# Designing a minibinder for a maltogenic amylase-like domain

The target is a maltogenic amylase-like C-terminal domain-containing protein from Ignavibacteriales.

Target sequence: MSGASDPDNRRMMRFGNELSNYEKQTLNSVRKIINIRKSHSALSYGDFYTLHADSSIYCYLRSDFNERILVVINKSDETKQLTIILPIEYHATNAKSLIDKSELKFGNNKAEYEIEGRGYNYFLLK

Starting binder: QNYFFELYLVIQALYKGADPDDHDALIAFTKRLIKKAKEEGGDDPENKEIIKDLKLIIELKKFMKKNGIKDPFEGLKQFQAAKQQ

Modelled complex:
Amino acid sequence: MSGASDPDNRRMMRFGNELSNYEKQTLNSVRKIINIRKSHSALSYGDFYTLHADSSIYCYLRSDFNERILVVINKSDETKQLTIILPIEYHATNAKSLIDKSELKFGNNKAEYEIEGRGYNYFLLK
Amino acid sequence: QNYFFELYLVIQALYKGADPDDHDALIAFTKRLIKKAKEEGGDDPENKEIIKDLKLIIELKKFMKKNGIKDPFEGLKQFQAAKQQ
Repeated sequence: MSGASDPDNRRMMRFGNELSNYEKQTLNSVRKIINIRKSHSALSYGDFYTLHADSSIYCYLRSDFNERILVVINKSDETKQLTIILPIEYHATNAKSLIDKSELKFGNNKAEYEIEGRGYNYFLLK
Repeated sequence: QNYFFELYLVIQALYKGADPDDHDALIAFTKRLIKKAKEEGGDDPENKEIIKDLKLIIELKKFMKKNGIKDPFEGLKQFQAAKQQ
């Protein structure tokens, strides 16, 4: 029997310091995303093309005449291994993250990417 | 213009304190983010911009809840259509 589970509706309040840390971390990420958006016309005025959307993963492209940016968001708690497939008209061979040091390599319009639970990334396609 | 929507998708993912699909929890959390941004400098132009986007996220979430919409992409589509009327 798994009656050892004790989460209740007050879990957020039980971890007051952790709640404040989540708020700070989230606000810092919001600021980072807004700054990236200011620097990239595709994120302000570009087209929006969904590659994949489900209960865990959002994966989509933002594009204009200047650039194409791949956005990946994992709203689950689990690290996910993804095969990202670009439309054939997107002839990218490489993508560099605007968030961290990560880089994607595309072969045959496919790239493998491991995204951590509750994580996100923005990749500038080349 | 969909720039607040990307912020919504990211906030939904980043907030580990609740089920990402819980409308009321995310509305409450987003209101706390607004309060936090005001405390860190409500007159700062960067924080004013953040607060504006967070308020739009709350409006979208409330609209989705009122209309029984769970898919955020469908929610945004209907939200924008309603604003044009």

All structures and binding effects described here are computed predictions, not experimental observations.

## K16I and I50W

What happens when the binder takes K16I and I50W together?

Predicted affinity is much lower, so the starting binder remains the parent sequence, the best design so far. Loop residue K16 lies against target Y22 and R118, and I50 in helix 3 against target L27, V30, R31 and I34. The candidate cannot be placed reliably on the target. Tryptophan may be too bulky here, but either mutation could be responsible.

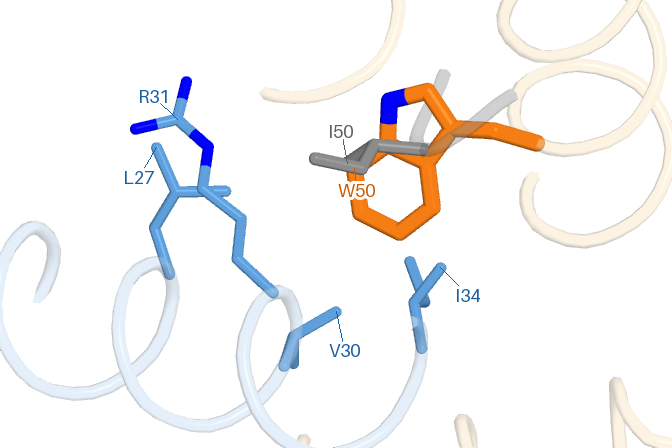
I50W beside target L27, V30, R31 and I34, with the old side chain gray, the new one orange and target residues blue. The close-ups each come from a single predicted structure, whose polar contacts are dashed; the text counts only contacts that most of the models share.

## Y3D

How does Y3D, near the binder's N-terminus, fare?

It is predicted to strengthen binding and enters the parent sequence. Like tyrosine, aspartate touches target R37 and hydrogen-bonds to it through the backbone. A negative charge plausibly suits that arginine, though the nearly unchanged local contacts do not explain the gain.

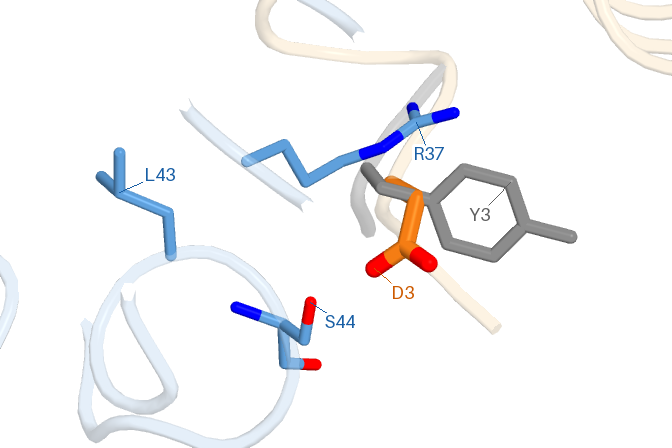
Y3D with target R37, L43 and S44.

## A13W and K36Q

What comes of pairing A13W in helix 1 with K36Q in helix 2?

The pair is strongly disfavored by the calculation. A13 rests against target K75, whereas tryptophan only grazes target R118, and binder V10 loses target I73 and Y120. Glutamine keeps K36's contact with target L27, but not its contact with K24 or hydrogen bond to S20. Both sites suffer, so the blame cannot be assigned.

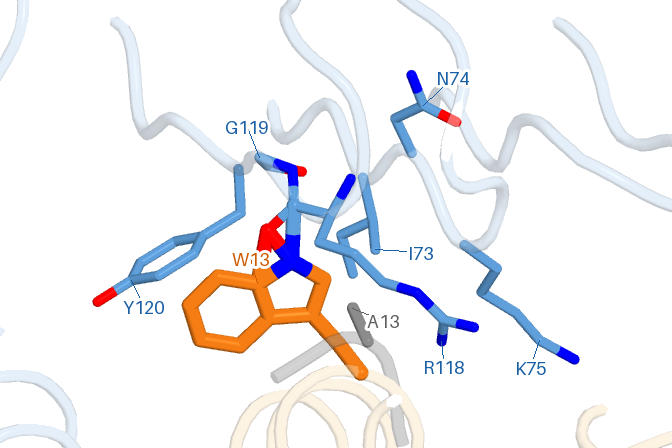
A13W among target I73, K75, R118 and Y120.

## E6D and A18V

What do E6D and A18V do to the binder?

Predicted affinity is higher, and both are carried forward. In helix 1, the shorter D6 keeps glutamate's hydrogen bond to target Y60 and salt bridge to R62. Loop residue 18, previously without a lasting contact, gains a backbone hydrogen bond to target R118, as does binder A13. The loop may be better seated, although neither mutation is tested alone.

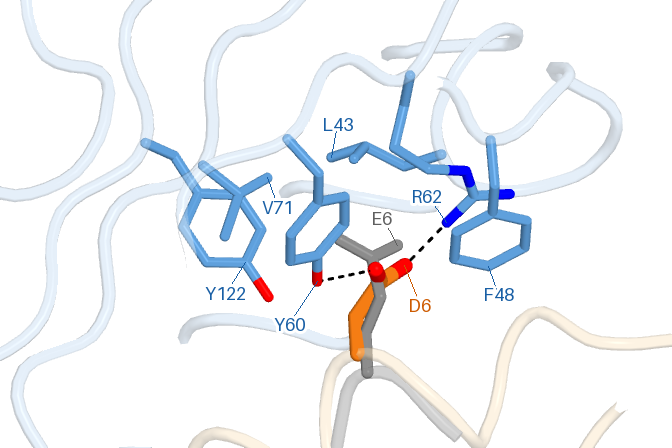
E6D with target Y60, R62 and Y122.

## L9P

What is the effect of L9P, within helix 1?

This mutation is predicted to weaken binding. Leucine lies against target Y58, Y60 and I73, while proline meets I33 and Y122 instead. The binder shifts, and its D3 loses hold of target R37. Proline cannot donate a helical backbone hydrogen bond, so it probably distorts the helix as well as removing hydrophobic surface.

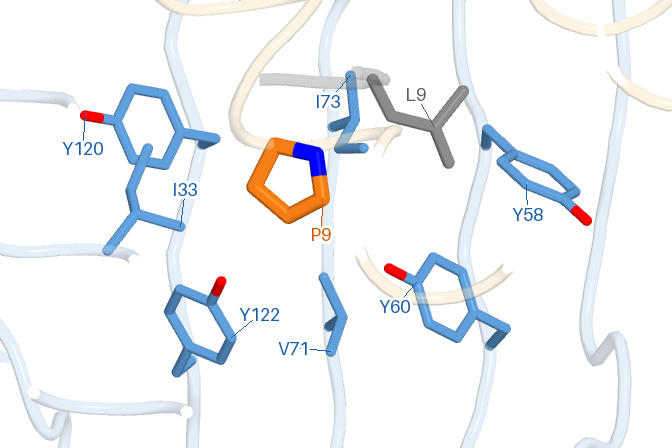
L9P with target I33, Y58, Y60, I73 and Y122.

## Q12F and I50V

How does a candidate with Q12F and I50V compare?

It is favored by the calculation and becomes the parent sequence. In helix 1, Q12 only skims the target, but phenylalanine settles against target Y58 and K75, with a backbone hydrogen bond to R118. An aromatic ring suits a tyrosine and a lysine's hydrocarbon stem. Valine keeps target I34 but gives up R31. The new contacts point toward F12, without isolating its contribution.

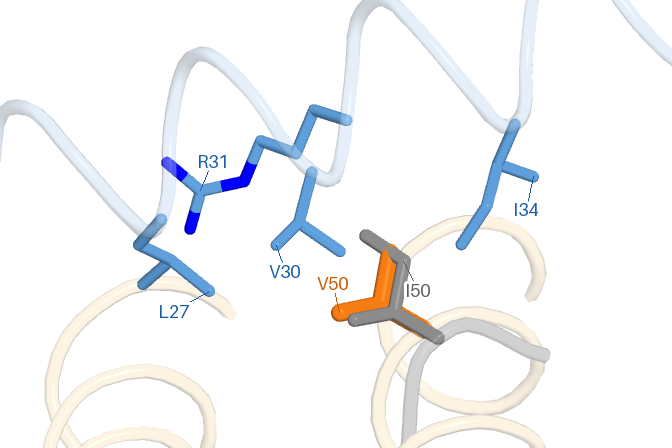
I50V with target L27, V30, R31 and I34.

## A13I and Y15K

Where do A13I and Y15K leave the design?

They leave predicted affinity far lower. Isoleucine exchanges alanine's contact with target R118 for Y120. In the following loop, Y15 touches target T26 and makes a backbone hydrogen bond to R118, whereas lysine merely brushes R118. Crowding at 13 and a positive charge near the arginine are both possible causes.

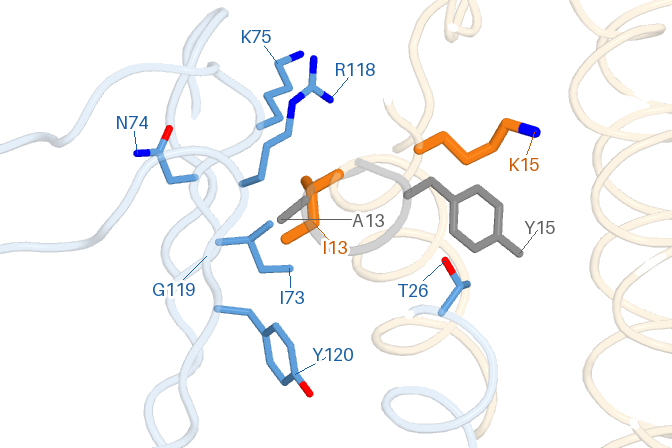
A13I and Y15K with target T26, K75, R118 and Y120.

## F29M

Does F29M in helix 2 make a difference?

Predicted affinity is about the same, and the parent sequence stays. Methionine keeps phenylalanine's contacts with target E23 and T26 and adds Y22. A flexible hydrophobic chain seems to cover this patch as well as a ring does.

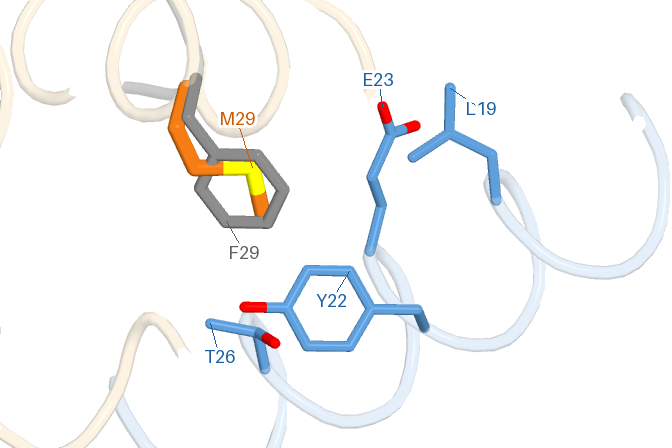
F29M with target Y22, E23 and T26.

## F5W and Y15W

What follows from the two tryptophans of F5W and Y15W?

Together they are predicted to weaken binding greatly. W5 in helix 1 still meets target F48, as phenylalanine does. W15 makes no lasting contact, losing tyrosine's links to target T26 and R118. This casts suspicion on position 15, though W5 may contribute.

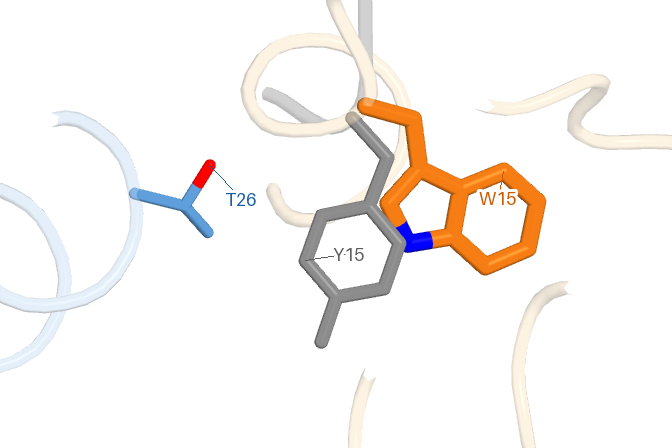
Y15W with target T26.

## L33M

How is L33M in helix 2 received?

It is disfavored by the calculation. Methionine retains leucine's contacts with target E23 and T26 and even reaches L27, so the contacts do not account for the decline. Leucine's branched, less flexible shape may simply fit better.

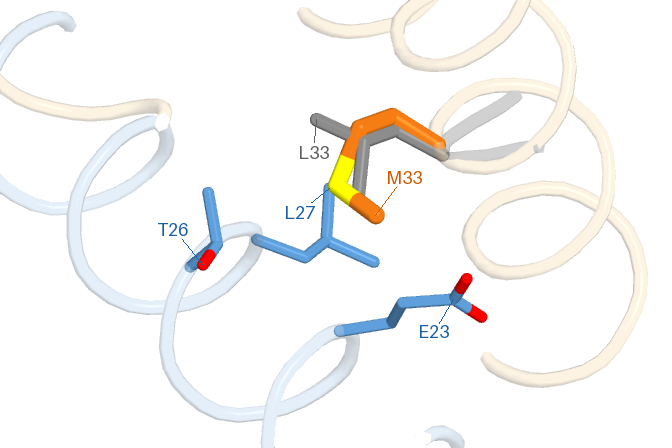
L33M with target E23, T26 and L27.

## P20G and F29M

What if P20G accompanies F29M?

Predicted affinity is much lower. Loop residue P20 leans on target K75 and F29 on target E23 and T26, but neither replacement holds a contact. Since F29M alone is neutral, P20G is implicated, by itself or in combination. Swapping rigid proline for flexible glycine may loosen the loop leading into helix 2.

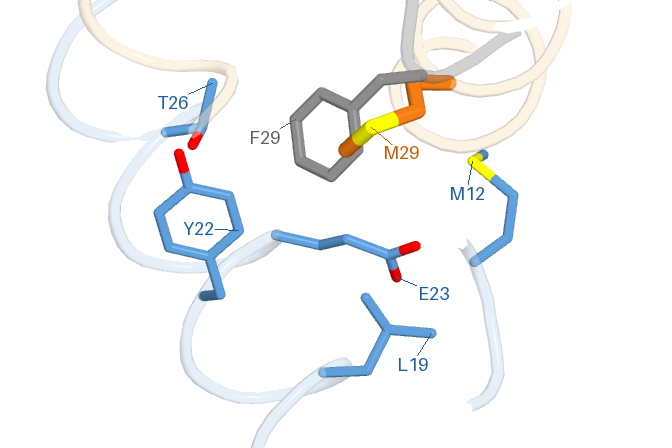
F29M with target Y22, E23 and T26.

## A13W and E49S

What does A13W do alongside E49S?

The combination is predicted to weaken binding sharply. W13 touches target K75 and forms a backbone hydrogen bond to R118, but neighboring binder F12 loses target Y58. In helix 3, E49 contacts target I34 and forms salt bridges with R37 and K38, which short, neutral serine cannot replace. Both crowding and lost charge pairing may matter.

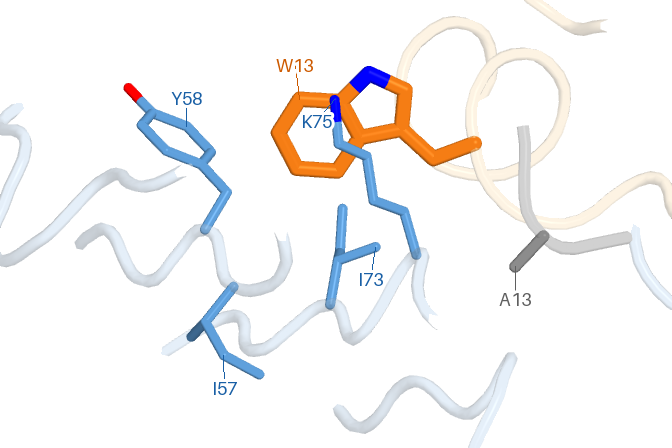
A13W with target Y58, I73 and K75, the old binder overlaid on the new pose.

## D6E and A37K

How do D6E and A37K work out?

The calculation heavily disfavors them. E6 preserves the bonds to target Y60 and R62 and reaches V71 and Y122. In helix 2, K37 keeps alanine's contact with target L27 but brings a positive charge near R31. Repulsion is a plausible cause, although D6E also reverses part of an earlier favored pair.

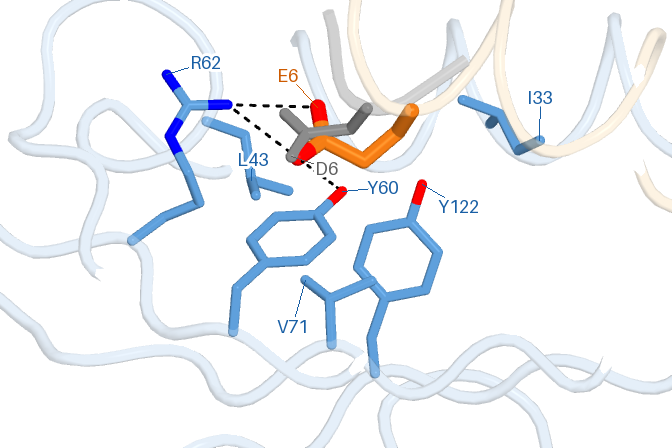
D6E with target Y60, R62, V71 and Y122.

## F5Q

What changes with F5Q?

The calculation shows no clear preference, so F5 stays. Glutamine lies against target F48 just as phenylalanine does, suggesting that this contact does not require an aromatic ring.

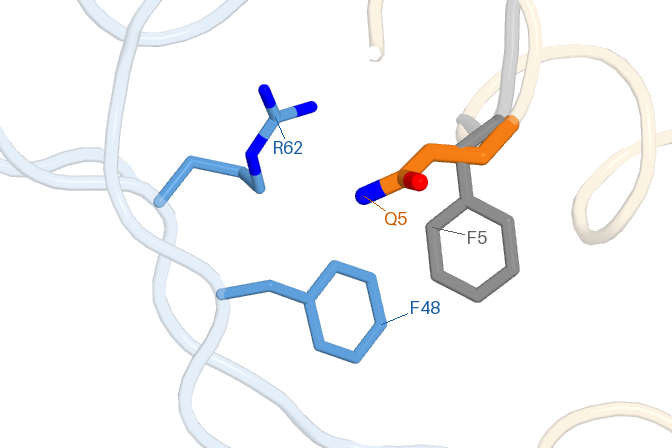
F5Q with target F48 and R62.

## A13V

What does A13V do on its own?

Predicted affinity is far lower. Alanine touches only target R118, while valine meets I73, K75, R118 and Y120. Farther away, binder Q1, D3 and D6 lose contacts with target Y45, R37 and R62, respectively. The site seems too tight for more than a methyl group, which also fits the isoleucine and tryptophan candidates, though valine's weaker helix preference may contribute.

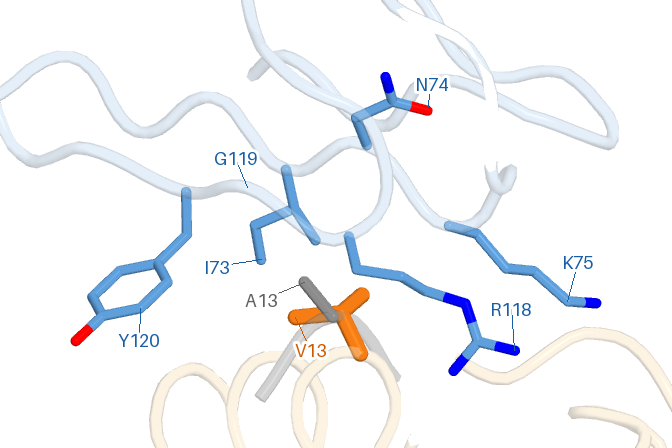
A13V among target I73, K75, R118 and Y120.

## F29Y

What is the result of adding a hydroxyl through F29Y?

Predicted binding is essentially unchanged, and F29 is retained. Tyrosine keeps the contacts with target E23 and T26 and adds a hydrogen bond to T26. Such a bond may only replace one with water, and this position again appears tolerant.

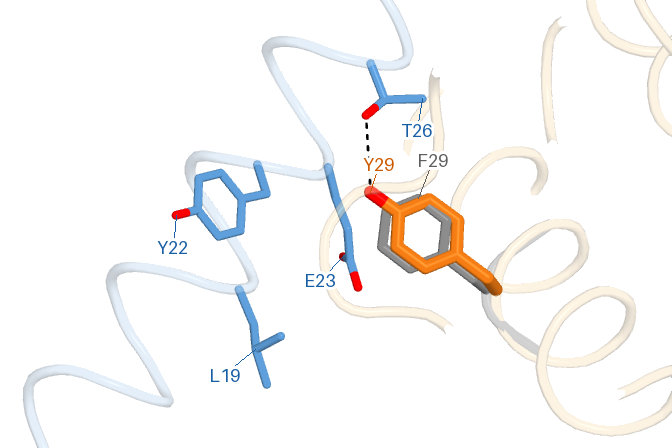
F29Y with target Y22, E23 and T26.

## L7E and A37Y

How does the binder respond to L7E and A37Y?

This candidate is strongly disfavored by the calculation. L7 in helix 1 covers target V30, I33 and I34. Glutamate loses V30 and gains a salt bridge to target R37, but puts a charge on a hydrophobic patch. Y37 adds contact with target R31 to alanine's L27 and hydrogen-bonds to the backbone of both. Charge burial or added bulk could outweigh these new bonds.

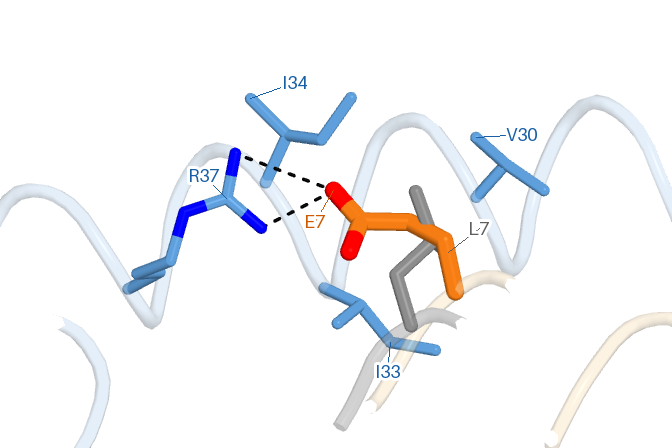
L7E with target V30, I33, I34 and R37.

## L7I and E40R

What about L7I with E40R?

The two are predicted to weaken binding. Isoleucine keeps all three of leucine's hydrophobic partners. In helix 2, arginine replaces E40's salt bridge to target R31 with two neighboring positive charges. That reversal is the likelier cause, but isoleucine's different shape cannot be excluded.

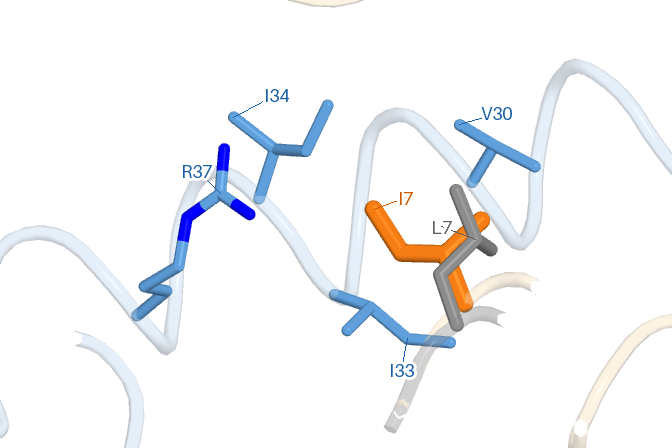
L7I with target V30, I33, I34 and R37.

## K16P and E40S

How do K16P and E40S affect the design?

Predicted affinity is much lower. Proline keeps lysine's contact with target R118 and adds Y22, while serine turns the salt bridge with target R31 into a hydrogen bond. Lost charge pairing would agree with the E40R candidate, but proline may also constrain the loop unfavorably.

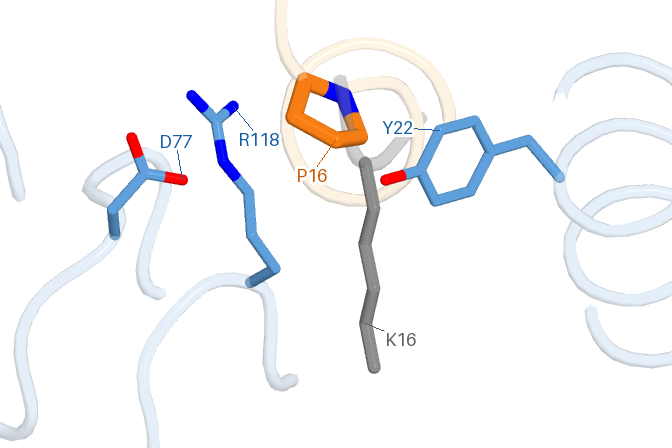
K16P with target Y22, D77 and R118.

## The final design

The best design carries Y3D, E6D, Q12F, A18V and I50V. Its interface is modelled with confidence, and its predicted affinity is far higher than that of the starting binder.

Final binder: QNDFFDLYLVIFALYKGVDPDDHDALIAFTKRLIKKAKEEGGDDPENKEVIKDLKLIIELKKFMKKNGIKDPFEGLKQFQAAKQQ

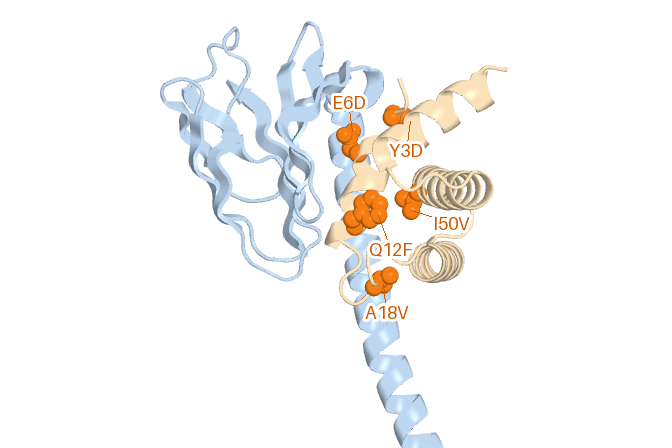
The final complex, with the target pale blue, the binder pale orange and side chains that differ from the start as orange spheres.

## What this target wants from a binder

The predictions favor an unbroken helix 1 with a hydrophobic face. Binder L7 covers target V30, I33 and I34, L9 meets F48, Y58 and Y60, and V10 and L14 share Y120. An aromatic residue at 12 suits target Y58 and K75, while position 13 is best left as alanine. In the adjoining loop, the favored arrangement has backbone hydrogen bonds from binder Y15 and V18 to target R118, with P20 against K75.

Around this core, the calculations favor acidic side chains facing the target's basic ones: binder D3, E49 and D53 near R37, D6 at R62, and E40 at R31. Leucine is preferred to methionine at binder position 33, and a modest hydrophobic residue at 50 fits target I34. Position 5 tolerates glutamine, and 29 accepts methionine or tyrosine.

Single mutations argue against proline at 9 and valine at 13. Paired mutations suggest, less firmly, avoiding positive charge near target R31, charge at binder position 7, tryptophan at 13 or 50, and replacement of Y15, K16 or P20. Extra contacts alone do not ensure higher predicted affinity.